# Replacements in a nanobody directed at CysO-cysteine peptidase

Target, bacterial CysO-cysteine peptidase: MTTATSAQHRIRITRAVRERLEQEARAAAPFECCGFLAGRGDLIHALYPLRNVAERPTVEYFADVREVLAAFRTMRARGEELLGIYHSHPTSAAFPSVTDIERAYYPEAVYFIISLQPALDLRAYRIISGKVEAVAVEIVEGA

Starting nanobody (VHH): QVQLQESGGGLVQAGGSLRLSCAASGNEFDNRPIGWYRQAPGKEREFVAAINRNGNTAYADSVKGRFTISRDNAKNTVYLQMNSLKPEDTAVYYCASSGGTYWGQGTQVTVSS

The starting site covers the end of a target helix (A27, A28) and the following loop (P30, F31). Binder R32 in CDR1 and S98 in CDR3 rest against A27, while binder P33 meets A28 and F31. Framework F47 and CDR2 residues A50, N52 and A58 gather around target P30 and F31, and binder N56 touches target P57.

All structures and binding outcomes here are computed predictions, and none comes from an experiment. Residues are numbered sequentially along each chain, without an antibody numbering scheme. Each mutant is made from, and compared with, the baseline: the best design up to that point.

## R to Y at position 32 and P to A at position 33

The mutant with Y32 and A33 is predicted to weaken binding and is set aside. The original CDR1 pair lies against target A27, A28 and F31, whereas the mutant cannot be placed reliably on the target. Neither replacement can be blamed individually.

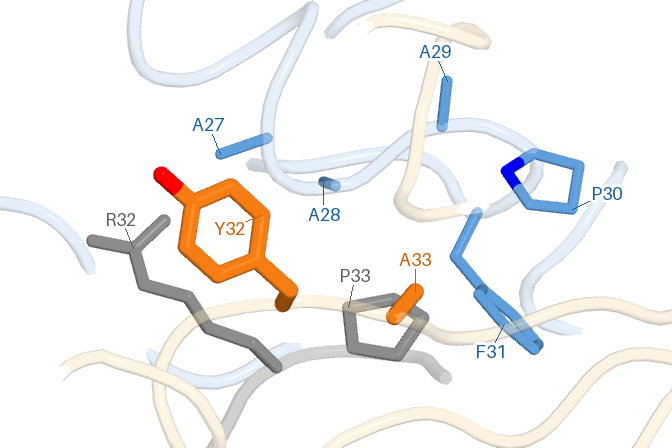
The Y32 and A33 replacements near target A27 to F31, with old side chains gray, new ones orange and target residues blue. In every panel, a dashed line is a polar contact in that particular model; only those that persist from model to model count as bonds in the text.

## P to A at position 33 and N to Y at position 54

Combining A33 with Y54 is predicted to strengthen binding, and both enter the baseline. Binder A33 keeps the contacts with target A28 and F31 and adds a backbone-to-backbone hydrogen bond with A27, plausibly because alanine has the amide hydrogen that proline lacks. In CDR2, N54 only grazes target N52, while the larger Y54 lies against target R51. Binder A50 also gains target F31 and binder S98 gains R26, although binder N56 leaves P57. Either replacement could supply the benefit.

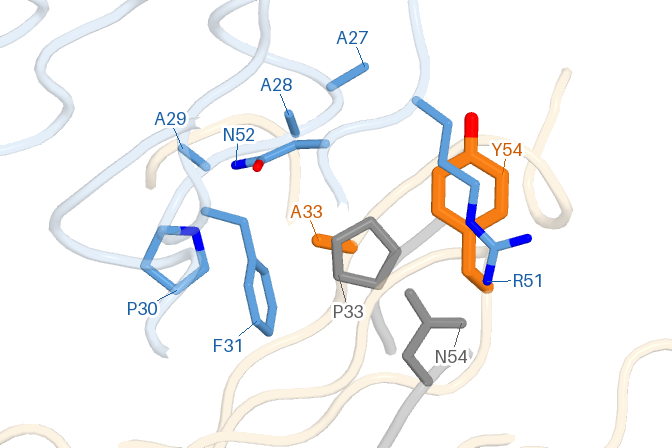
The A33 and Y54 replacements with target A27 to F31, R51 and N52.

## D to S at position 30 and R to Y at position 32

S30 and Y32 together are predicted to be tolerated, with no clear gain, so the baseline stands. Binder position 30 has no lasting target contact in either form. Y32 sits against target A27, which R32 now only brushes, but binder S98 loses target R26. These small differences may cancel.

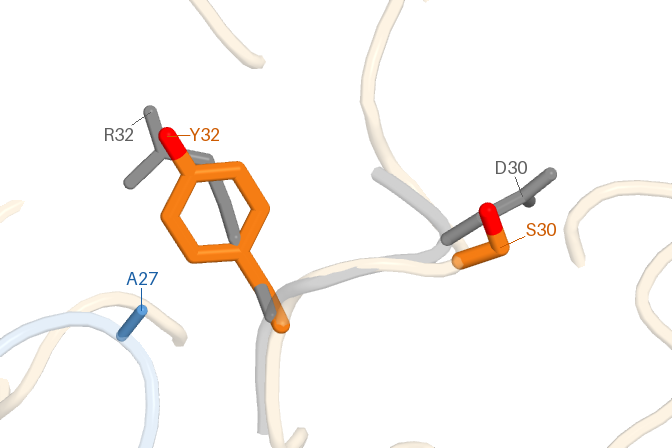
The S30 and Y32 replacements with target A27.

## Y to N at position 54 and S to Y at position 98

Restoring N54 while introducing Y98 is predicted to weaken binding greatly, and neither is kept. In the baseline, Y54 contacts target R51 and S98 contacts target R26; the mutant has no dependable placement. The starting design docks with N54, which suggests that a bulky ring beside the helix is part of the problem.

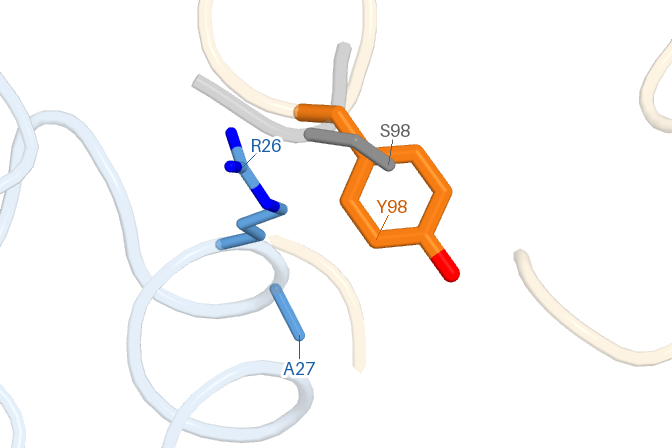
S to Y at position 98, with target R26 and A27.

## F to I at position 29 and N to D at position 56

The mutant carrying I29 and D56 is predicted to be highly advantageous and becomes the baseline. In CDR2, N56 makes only slight contact with target F31, whereas D56 forms a salt bridge with target R51, the arginine already touched by binder Y54. This charge pairing is the likeliest explanation. CDR1 position 29 has no stable target contact before or after, though an indirect contribution cannot be excluded.

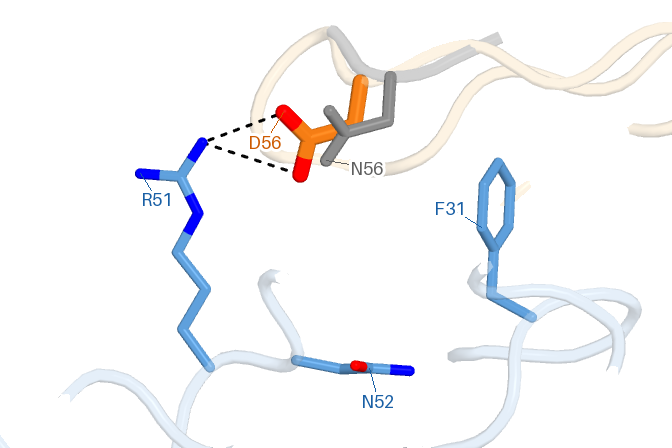
N to D at position 56, with target F31, R51 and N52.

## G to Y at position 100 and T to R at position 101

Introducing Y100 and R101 into CDR3 is predicted to strengthen binding, and both are carried forward. G100 has no consistent partner, but the tyrosine spreads across target loop residues A29, P90, T91 and Q117. T101 only skims target R26, while R101 lies against it and forms a salt bridge with target E22, which may offset the closeness of two positive charges. Binder G99 also gains a backbone hydrogen bond to R26. The wider interface probably explains the gain, but the share of each replacement is unresolved.

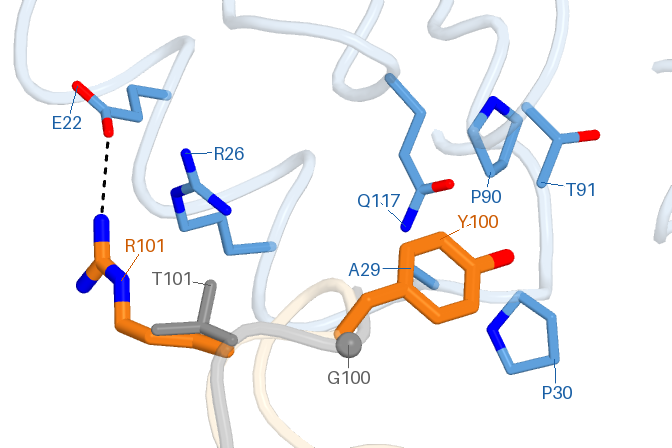
The Y100 and R101 replacements with target E22, R26, A29, P90, T91 and Q117.

## Y to R at position 54 and S to G at position 98

With R54 and G98, predicted binding is essentially unchanged, and the baseline is retained. R54 preserves the tyrosine's contact with target R51 but brings a like charge close to it. G98, like serine, hardly reaches target R26, and binder R32 regains contact with target A27. The replacements could be individually neutral or could offset each other.

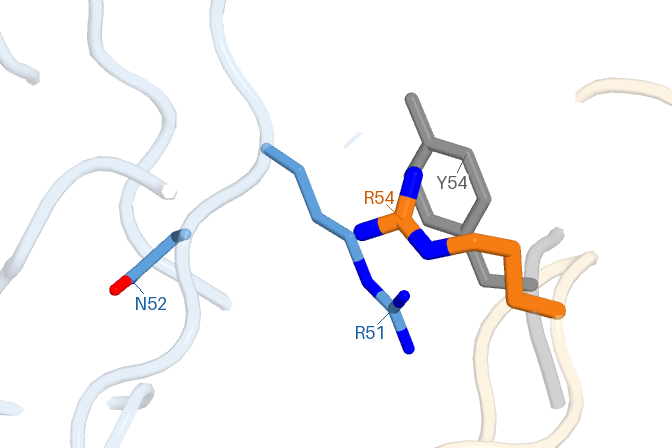
Y to R at position 54, with target R51 and N52.

## G to R at position 99

R99 alone is predicted to be severely damaging and is discarded. G99 hydrogen-bonds to target R26 through its backbone, whereas R99 holds no steady contact. Binder Y100 loses target A29 and P90, and framework F47 loses P30, although binder S98 gains R26. Glycine's small size or backbone flexibility probably lets CDR3 settle against the helix.

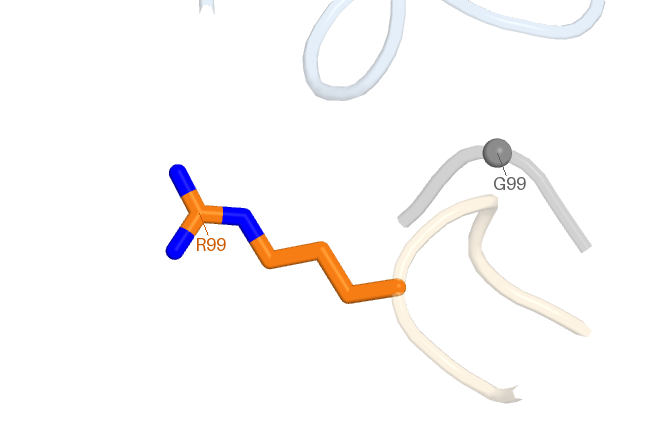
G to R at position 99, with the old binder laid onto the new pose and no target residue near enough to draw.

## G to Y at position 99 and R to E at position 101

The mutant with Y99 and E101 is predicted to weaken binding sharply and is dropped. Y99 finds target A29, L116 and Q117, with a hydrogen bond to Q117, but gives up glycine's backbone bonds to R26. Binder Y100 loses target A29, P90 and T91, as though displaced by its neighbor. E101 lacks the salt bridge to target E22 and scarcely meets R26 despite their opposite charges. The new contacts appear to come at the expense of better ones.

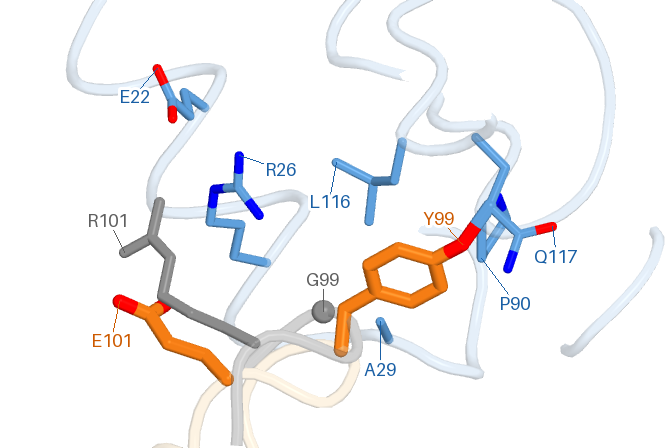
The Y99 and E101 replacements with target E22, R26, A29, P90, L116 and Q117.

## A to L at position 50 and S to N at position 98

L50 with N98 is predicted to be very damaging, leaving the baseline in place. Binder A50 fits against target P30 and F31, and S98 lies at the margin of target R26. The mutant yields no trustworthy complex. Both side chains grow, so crowding at either position is plausible.

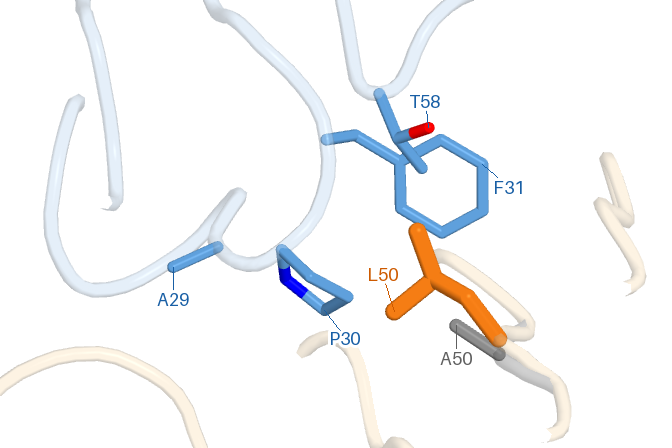
A to L at position 50, laid onto the baseline pose, with target A29, P30, F31 and T58.

## S to G at position 98

G98 on its own is predicted to be advantageous and joins the baseline. Serine and glycine both make only glancing contact with target R26, so direct contacts do not explain the gain. Binder R32 settles against target A27, perhaps reflecting a small adjustment of the loops. Because G98 brings no gain when paired with R54, that arginine probably carries a cost beside target R51.

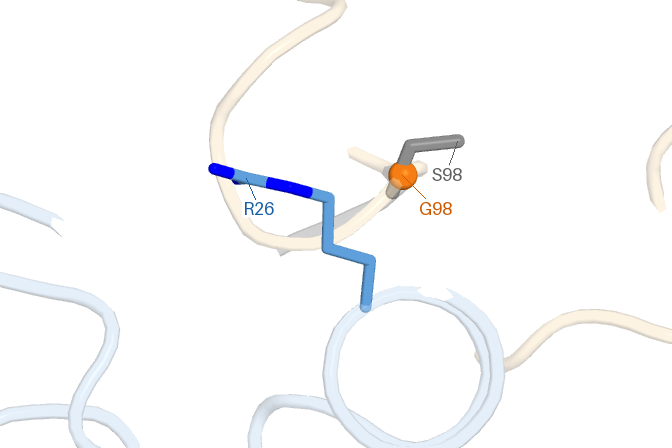
S to G at position 98, with target R26.

## A to Y at position 33

The single replacement to Y33 is predicted to weaken binding greatly and is not kept. Y33 touches target A27 but loses alanine's backbone hydrogen bond to it, along with the contacts to A28 and F31. Binder R32 also loses A27. The ring is probably too large to let the CDR1 backbone approach the helix.

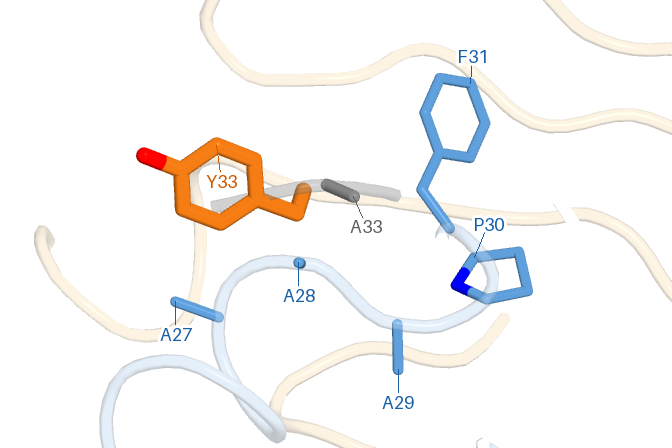
A to Y at position 33, with target A27 to F31.

## N to D at position 52 and R to G at position 101

D52 together with G101 is predicted to be strongly damaging, and the baseline holds. Binder N52 normally rests on target F31, and R101 on target R26, but the mutant's position is uncertain. A charge against the aromatic ring may be costly, as may the loss of the long arginine side chain; the two effects are not separated.

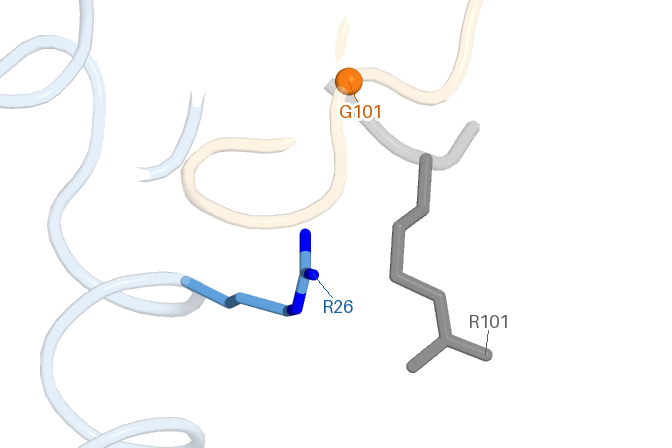
R to G at position 101, laid onto the baseline pose, with target R26.

## A to W at position 50 and G to W at position 99

The mutant bearing W50 and W99 is predicted to weaken binding severely and is rejected. It has no reliable docking arrangement. The largest side chain replaces both the alanine against target P30 and F31 and the glycine bonded to target R26. Steric obstruction is a reasonable inference, consistent with the other enlargements at these positions.

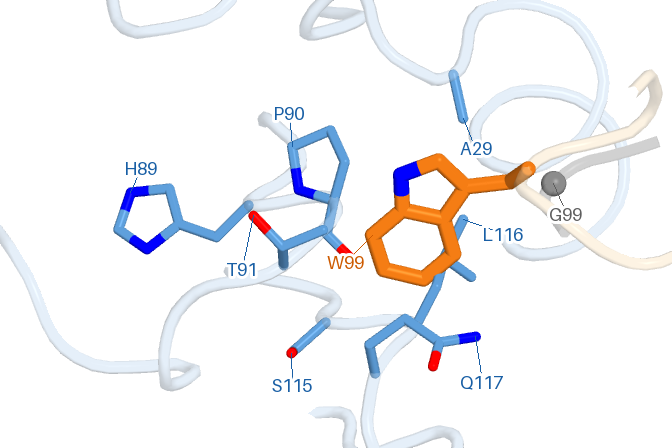
G to W at position 99, laid onto the baseline pose, with target A29, H89 to T91 and S115 to Q117.

## I to S at position 51 and N to F at position 52

Pairing S51 with F52 is predicted to be highly damaging, so neither is retained. In the baseline, binder I51 grazes target F31 and binder N52 lies against it; the mutant cannot be positioned with confidence. Serine may remove hydrophobic support for CDR2, or phenylalanine may crowd F31, but the contacts cannot settle this.

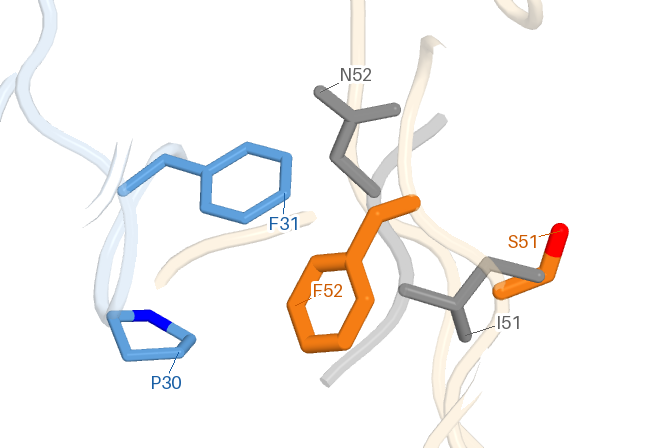
The S51 and F52 replacements with target P30 and F31.

## A to G at position 50 and Y to R at position 100

G50 with R100 is predicted to weaken binding and is not adopted. Without its methyl group, binder position 50 only brushes target P30 and F31. R100 makes faint contact with target T91 and Q117, where the tyrosine covers A29, P90, T91, L116 and Q117. A backbone hydrogen bond to target R26 also shifts from binder G99 to G98. Looser packing at either replaced position could account for the decline.

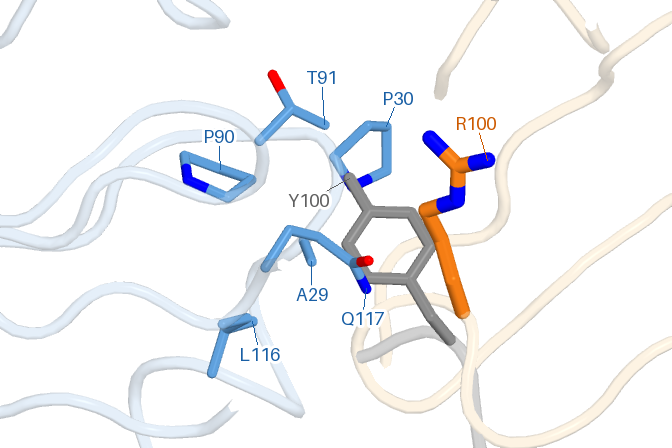
Y to R at position 100, with target A29, P30, P90, T91, L116 and Q117.

## The final design and what the target favors

The best design is the baseline established by S to G at position 98. It differs from the start by I29, A33, Y54, D56, G98, Y100 and R101, which together are predicted to strengthen binding greatly, and its interface is modelled with confidence.

Final nanobody: QVQLQESGGGLVQAGGSLRLSCAASGNEIDNRAIGWYRQAPGKEREFVAAINRYGDTAYADSVKGRFTISRDNAKNTVYLQMNSLKPEDTAVYYCASGGYRYWGQGTQVTVSS

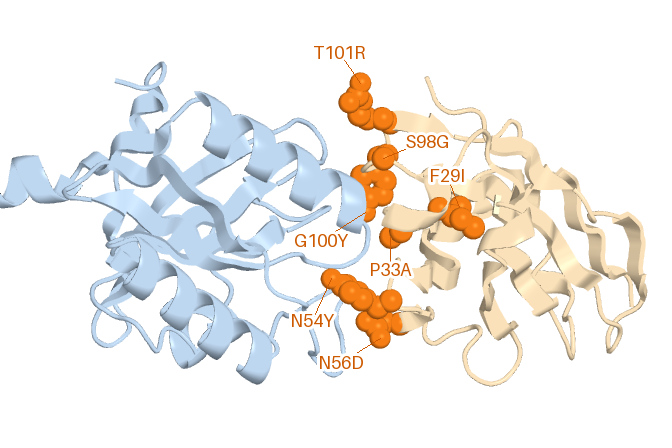
The final complex, with the target pale blue, the binder pale orange and side chains that differ from the start as orange spheres.

At the target helix, the predictions favor small binder residues that allow a close backbone approach: A33 bonds to target A27, and G99, beside G98, bonds to target R26. Longer side chains flank them, with binder R32 on A27 and R101 on R26; the latter's salt bridge to target E22 does not persist in the final model. Around target P30 and F31, the favored designs retain binder F47, A50, N52 and A58, although changes at 50 and 52 appear only in double mutants and the other two positions are untested.

Farther out, the predictions favor an aromatic residue at binder position 54 and an acidic one at 56 for target R51, plus a tyrosine at 100 across target A29, P90, T91, L116 and Q117. They argue most directly against bulk at binder positions 33 and 99, and more tentatively against larger residues at 50 and 98 or a positive charge facing target R51.